The surface covered by the binder is a largely helical face of FliS, a flagellar secretion chaperone from Gammaproteobacteria. It combines hydrophobic patches with polar side chains and exposed loop backbone.

Target sequence: MNSQLAVDSYAQVHRSSAVESASPHKLICMLFDGALERIAQAKGAMEYGNIEMKGGKINSAITIVGGLRESLDPDQGGDIAENLDALYIYIQNILMKAHLENNPEKLDEAAHLLNELRSAWAQIGE

Starting binder, a 65-residue minibinder: MSILAQFRRRARENARPLLRAASSAGAIDSDDPAERRRARRTIRRMKRILWREVLGIDGYDEEHP

Predicted structure:
């Protein structure tokens, strides 16, 4: 068995199977985790001065938060859905500003808010 | 921030209803067929985003993963 299997095919099949079988609660957790990872990568790219990678990772995080927004249920969620939507919009806005202003503190704020939401969401699964 | 504090309080007080209230995906077991269809669409969209943005796989098709 060569190193290609350890890096490529097996890992990709395993990750895709995990997404395919995930419960709705787990999918939301995975979205939070994905956004957090992208923000961390953007912060690293910002430190290295890699503007293209920074923009790509920030844009990906914004898209993932957009998925969280689209999952909201305004008809059943009431003020919870409205408050979450407002918070997600705020997060998307500070991510855009972090890129435009090259401001790592706004990346930290976005990550903090997403971590708090992710933590609260994980408690639902218990 | 006031919004975050409200979210945390509601999550602690009403953990199970929060998933259903805050995500149409929580309606996957609803007695209402329209709610189940919305839940399935939401689940499909979330999976597509994860495949594209997190796993880096383009062209995700739930029927042909």
């Amino acid at each position: 068995m060569n190193s290609q299997l350890a890096v490529d095919s097996y890992a990709q099949v395993h990750r895709s199977s995990a997404v395919e079988s995930a419960s709705p609660h787990k999918l939301i957790c995975m979205l939070f985790d994905g956004a957090l990872e992208r923000i961390a990568q953007a912060k690293g790219a910002m430190e290295y001065g890699n503007i293209e990678m920074k923009g790509g990772k920030i844009n990906s995080a914004i898209t993932i938060v957009g998925g969280l927004r689209e999952s909201l249920d305004p008809d059943q969620g009431g003020d919870i859905a409205e408050n979450l939507d407002a918070l997600y919009i705020y997060i998307q806005n500070i991510l855009m500003k972090a890129h435009l202003e090259n401001n790592p503190e706004k990346l930290d704020e976005a990550a903090h808010l997403l971590n708090e939401l992710r933590s609260a969401w994980a408690q639902i699964g218990e | 921030m006031s919004i975050l504090a409200q979210f945390r309080r509601r999550a602690r007080e009403n953990a199970r209803p929060l998933l259903r209230a805050a995500s149409s995906a929580g309606a996957i077991d609803s007695d209402d067929p329209a709610e189940r269809r919305r839940a399935r669409r939401t689940i499909r969209r979330m999976k597509r985003i994860l495949w594209r943005e997190v796993l880096g796989i383009d062209g995700y098709d739930e029927e042909h993963p």

The binder's first two helices lie against target residues L84, L117, W121 and I124. Its third crosses target V19, L31 and I64. All structures and outcomes here are computed, and none has been checked by experiment.

Substitutions always refer to the binder. Each trial is compared with the baseline, the best design so far, and its substitutions carry forward only if it improves on that design.

Trial 1 combines T42P, K47R and L50W. What these do, basically, is sharply reduce predicted binding. In the baseline, binder T42 rests against target S71, binder K47 reaches target E20, and binder L50 nestles among target V19, M30 and L31. The variant cannot be placed reliably. Proline may disturb the third helix and tryptophan may crowd the leucine's site, but their effects cannot be separated.

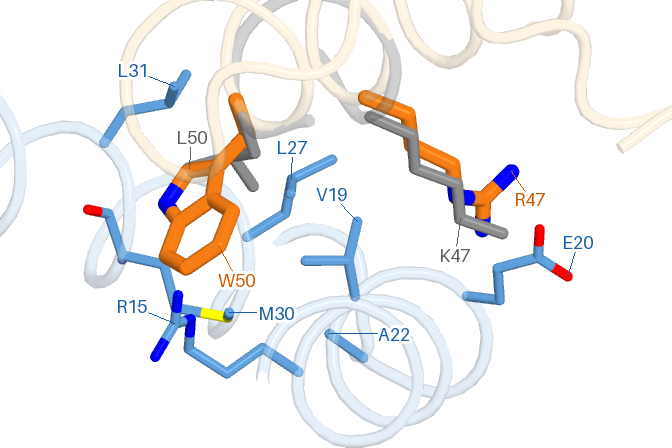
L50W and K47R near target V19, E20, M30 and L31, with old side chains gray, new ones orange and target residues blue. Throughout, dashed lines are the polar contacts of just the one model drawn; a bond that most other predictions lack is treated as absent in the text.

Trial 2 brings L19F, R20D and L50E, which make the binder attach far worse in the prediction. Binder L19 originally touches target W121, while binder R20 only grazes target D73 and Q76. No dependable complex emerges. A plausible cost is the glutamate at position 50, since burying a charge among hydrophobic residues strips away its water without compensation.

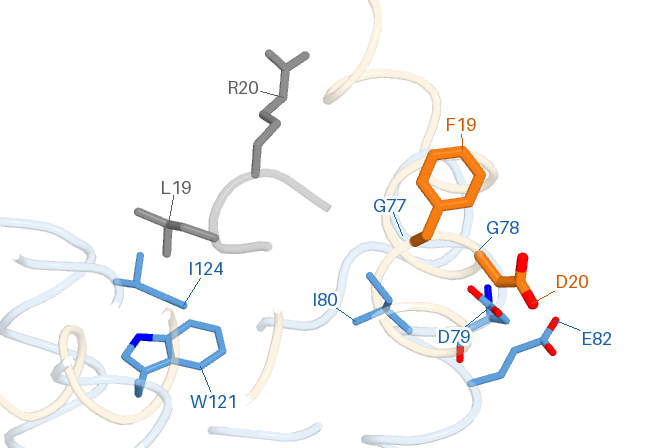
L19F and R20D laid onto the earlier design's pose, with target I80, W121 and I124.

Carrying A21E, L50E and E53N in trial 3, the binder is probably much weaker than the baseline. Binder A21 sits at the edge of the target loop around D73, and binder E53 hydrogen-bonds to target S60 while lying along T63 and I64. The new pose is uncertain. L50E recurs, which adds suspicion, although the shorter asparagine might also fall short of target S60.

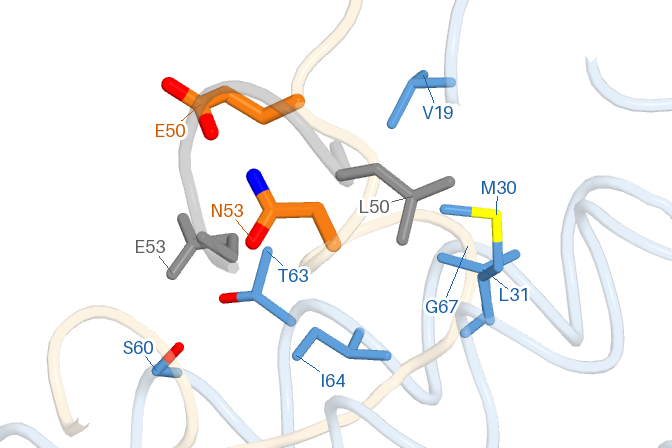
E53N and L50E laid onto the earlier design's pose, with target M30, L31, S60 and I64.

In trial 4, there is reason to expect that F7Y, A21R and E53Y make binding much weaker. Binder F7 occupies a hydrophobic patch formed by target L84, L117, A120 and W121, where an added hydroxyl might lack a partner. The other two substitutions add bulk as well. Without a trustworthy pose, any of the three could be responsible.

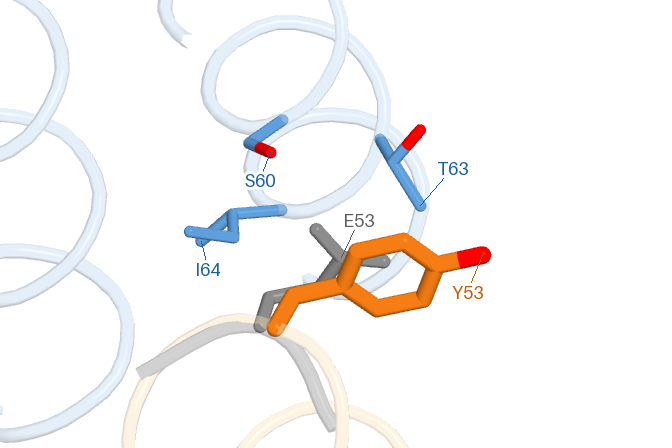
E53Y beside target S60, T63 and I64.

Trial 5 pairs R20N with I43T, and the predicted effect is to reduce binding. Binder I43 leans on target P24, a nonpolar contact that the smaller, more polar threonine may serve less well. Binder R20 also gives up its positive charge near target D73. The variant's placement is too uncertain to test either explanation.

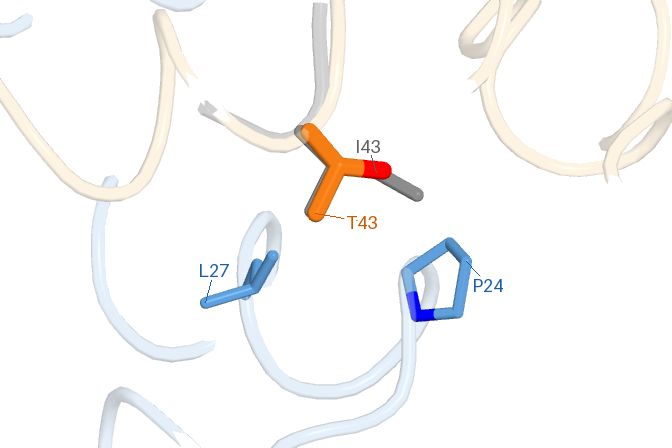
I43T beside target P24 and L27.

Trial 6 introduces L4M, A15P and A22Q, which make the binder hold the target better in the model. Binder A22 touches only target W121. The glutamine also reaches target I28 and Y88, and hydrogen-bonds to S71, Y88 and the backbone of L68. It appears to fill a recess while satisfying the polar groups within it.

Binder M4 adds target L113 and L117 to the leucine's contact with E116, and binder P15 stays against target I124. Binder A21 gains a backbone hydrogen bond with target D73. The glutamine is an attractive explanation, though it is not tested alone. All three substitutions enter the baseline.

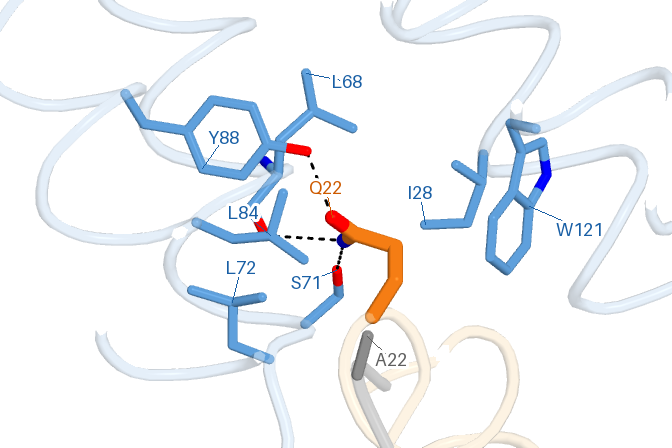
A22Q among target I28, L68, S71, Y88 and W121.

With E53K and L55M, the trial 7 binder is probably weaker than the baseline. Binder E53 bonds to target S60 through its side chain and to target R38 through its backbone, while binder L55 touches target R15. The variant has no well-defined pose. A lysine near these two arginines may meet electrostatic repulsion, although the methionine could contribute too.

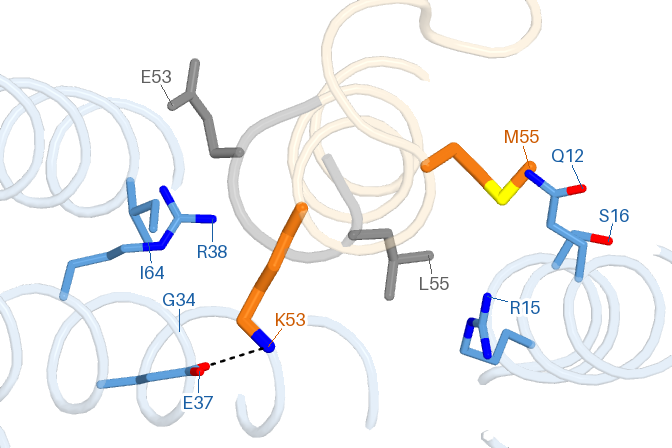
E53K and L55M near target R15, R38 and I64.

Trial 8 makes R20Q and Q22V, and there is reason to expect weaker binding. Binder R20 forms a salt bridge with target D73 in the baseline, whereas glutamine only brushes it. Valine at binder position 22 touches target I80 and W121 and bonds to D73 through its backbone, but loses the bonds to L68, S71 and Y88. Hydrophobic contact seems a poor exchange for these polar interactions.

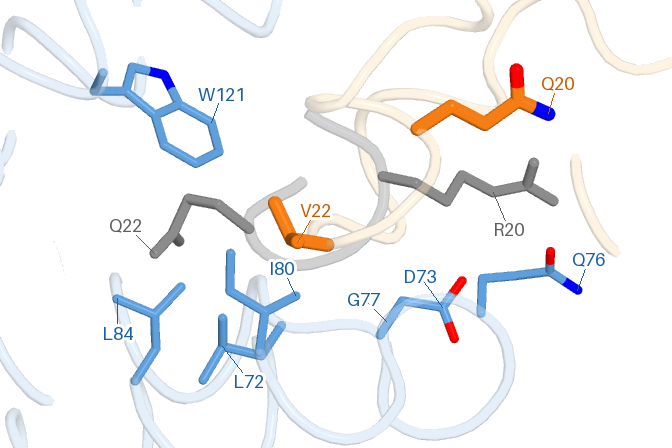
Q22V and R20Q near target D73, Q76, I80 and W121.

What L18V, A21M and K47F do in trial 9 is greatly reduce predicted binding. Binder L18 spans target I80 and I124, binder A21 fits against target G77, I80 and A81, and binder K47 forms a salt bridge with target E20. The model finds no convincing arrangement for the variant. Phenylalanine cannot supply that salt bridge, and the other changes may spoil the fit of the second helix.

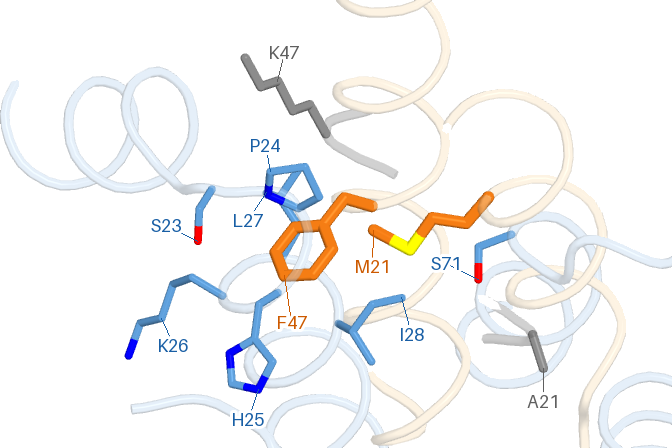
A21M and K47F laid onto the earlier design's pose, with target P24, L27, I28 and S71.

Trial 10 applies L19R and W51Y, which are predicted to make the binder bind better. Binder L19 lies against target W121 and I124. Arginine keeps the I124 contact and hydrogen-bonds to the backbone of target I124 and E126, where exposed carbonyls at a helix end suit a positive donor.

Binder W51 touches only target V19. Tyrosine retains that contact and adds hydrogen bonds to target E20 and the backbone of S16. Either substitution could account for the gain, and both are carried forward.

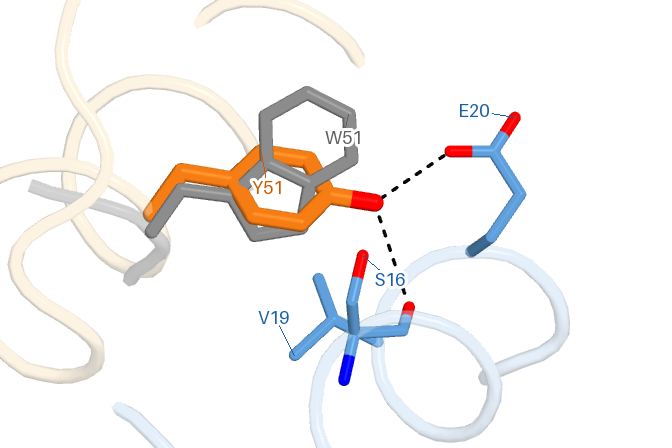
W51Y beside target S16, V19 and E20.

Carrying M4R, E53T and I57S, the binder of trial 11 is probably far weaker than the baseline. Threonine at binder position 53 keeps the backbone bond to target R38 and the I64 contact, but loses S60 and T63. Binder R4 gives up the methionine's contact with target L117, and binder S57 lets go of target Q12. The salt bridge from binder R20 to target D73 also disappears, so the cost may be spread over several sites.

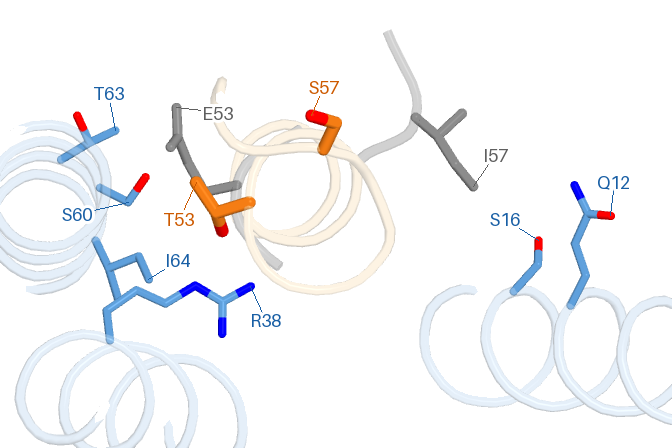
E53T and I57S near target Q12, R38, S60, T63 and I64.

In trial 12, A11G, A21V and I49Y give reason to expect much weaker binding. Binder A11 touches target I124, binder A21 hugs the target's D73 loop, and binder I49 sits between target L31 and I64. The variant's position is unresolved. Glycine may loosen the first helix, while branched valine and bulky tyrosine may crowd sites that suit the original residues.

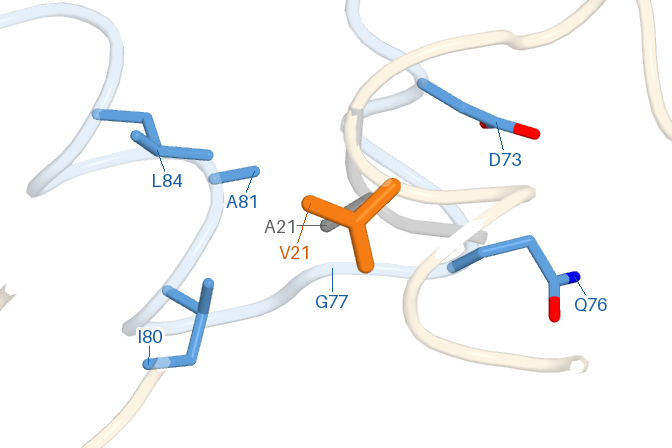
A21V near target D73, G77, I80 and A81.

Trial 13 combines I3V, F7I and P17A, whose modelled effect is to boost binding. Binder V3 settles against target N83, which the isoleucine only skims in the baseline. Binder I7 keeps the phenylalanine's contacts with target L84 and L117 but loses A120. Binder position 17 remains marginal to target I80. These contacts do not readily explain the gain, but they suggest that position 7 needs no aromatic ring. All three substitutions are kept.

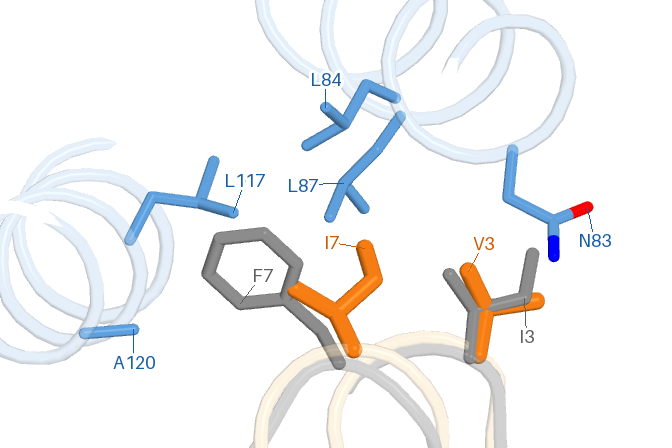
F7I and I3V near target N83, L84, L87, L117 and A120.

Trial 14 pairs A21M with E62D, making the binder bind worse in the prediction. Binder M21 retains the alanine's contacts with target D73, G77, I80 and A81, and binder D62 loses only a glancing contact with target E20. Elsewhere, binder I7 leaves target L84 and L117, and binder R10 loses its salt bridge to target D79. The larger methionine may be accommodated at the expense of the first helix.

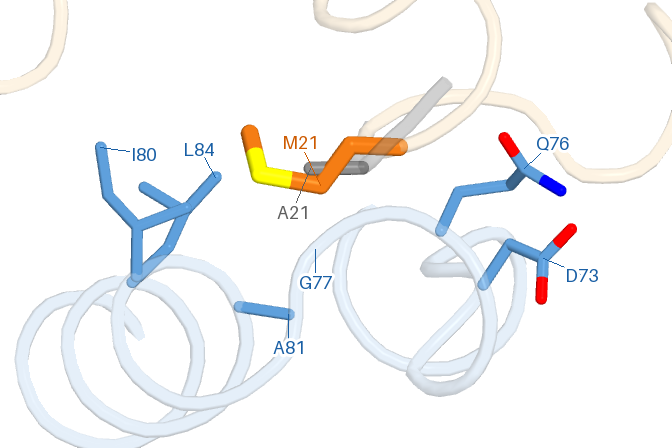
A21M near target D73, G77, I80 and A81.

With R10A and K47R in trial 15, the binder is probably stronger than the baseline. Binder A10 gives up the salt bridge to target D79 and most contact with I80. Binder R47 preserves the lysine's salt bridge and backbone hydrogen bond to target E20, but loses L27. Binder R19 gains contact with target I124, yet the improvement has no obvious structural cause.

Both substitutions join the baseline. The tolerance of K47R here points toward T42P or L50W as the trouble in trial 1.

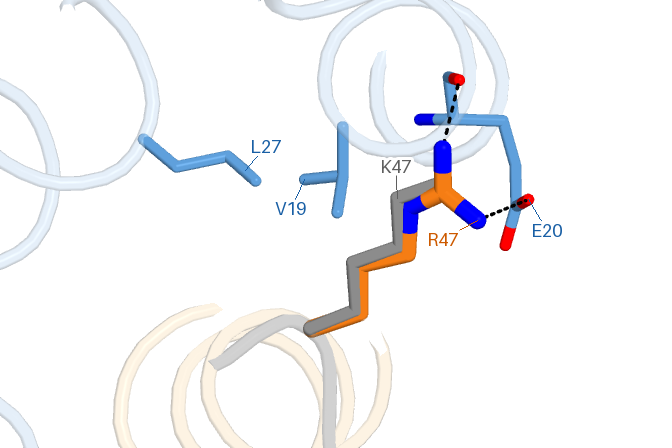
K47R beside target V19, E20 and L27.

Trial 16 makes R19I and L50R, and binding is expected to be much weaker. Binder I19 touches target W121 and I124 but cannot make the arginine's hydrogen bonds to the backbone of I124 and G125. Binder R50 keeps target V19 and M30 but loses L31, and the salt bridge from binder R47 to target E20 breaks. The pair appears to put a nonpolar group where a donor is useful and a charge where a nonpolar group belongs.

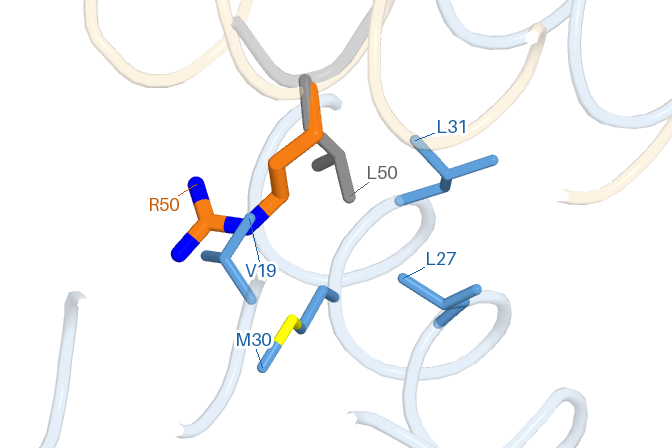
L50R among target V19, L27, M30 and L31.

What R19A and E35A do in trial 17 is lower predicted binding. Binder A19 touches target W121 but forfeits the arginine's backbone bonds to I124 and G125. Binder position 35 has no lasting contact with the target in either form. The loss therefore probably comes from removing the arginine, although an effect of E35A on the binder's own fold cannot be excluded.

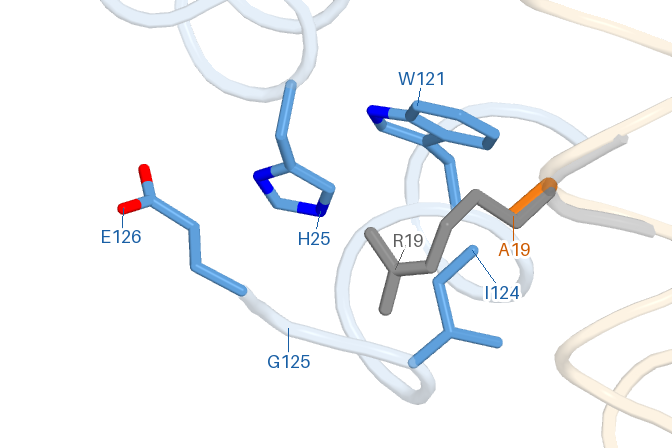
R19A near target W121, I124, G125 and E126.

Trial 18 introduces M4L, R45E and R47K, which leave predicted binding about the same. Binder L4 keeps target E116 and L117 but loses L113, and binder E45 drops a faint contact with target E70. Binder K47 maintains the salt bridge to target E20 and regains L27. Unless opposing effects cancel, these positions allow some latitude. The baseline stays.

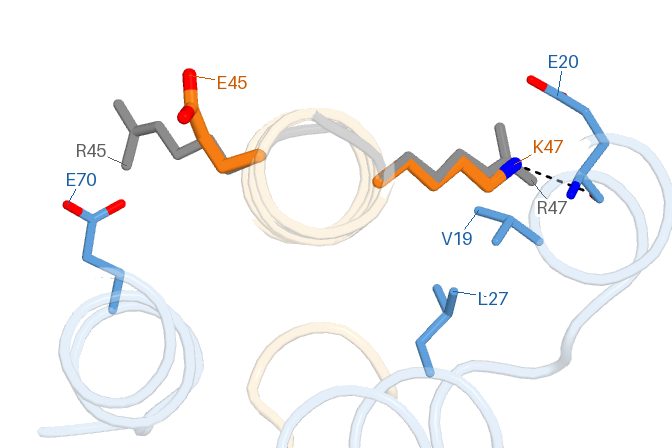
R47K and R45E near target V19, E20, L27 and E70.

The best design overall comes from trial 15 and is predicted to bind far better than the start, with a confidently modelled interface. It carries I3V, L4M, F7I, R10A, A15P, P17A, L19R, A22Q, K47R and W51Y.

Final binder: MSVMAQIRRAARENPRALRRAQSSAGAIDSDDPAERRRARRTIRRMRRILYREVLGIDGYDEEHP

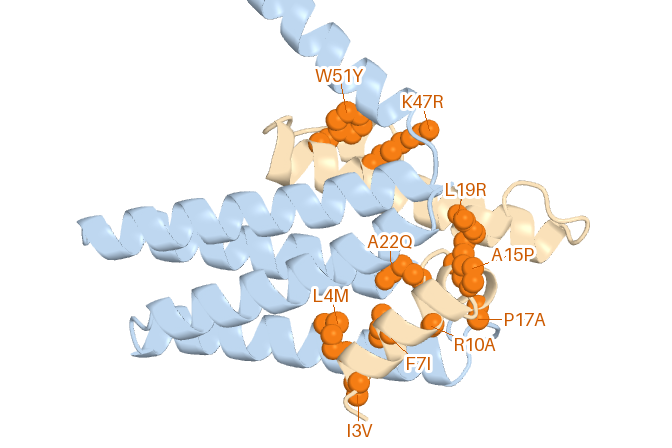
The final complex, with the target pale blue, the binder pale orange and side chains that differ from the start shown as orange spheres.

For this target, the predictions favor moderately sized hydrophobic side chains at the nonpolar patches. Binder L50 and I49 cover target V19, M30, L31 and I64, while methionine or leucine at binder position 4 and isoleucine at 7 cover the region around target L84 and L117. Alanine is favored at binder position 21, close against the target's D73 loop.

The favored polar residues each have a specific partner. Binder Q22 bonds to target L68, S71 and Y88, and binder R19 to the backbone near target I124. Binder Y51 and a basic residue at 47 engage target E20, binder E53 reaches target S60, and binder R20 lies by target D73 and Q76.

The predictions argue against charge or a large ring at binder position 50, extra bulk at 21, replacing the glutamate at 53, and removing the hydrogen-bonding side chains at 19 and 22. Because every trial changes several residues, these preferences remain inferences from the contacts and from patterns across trials.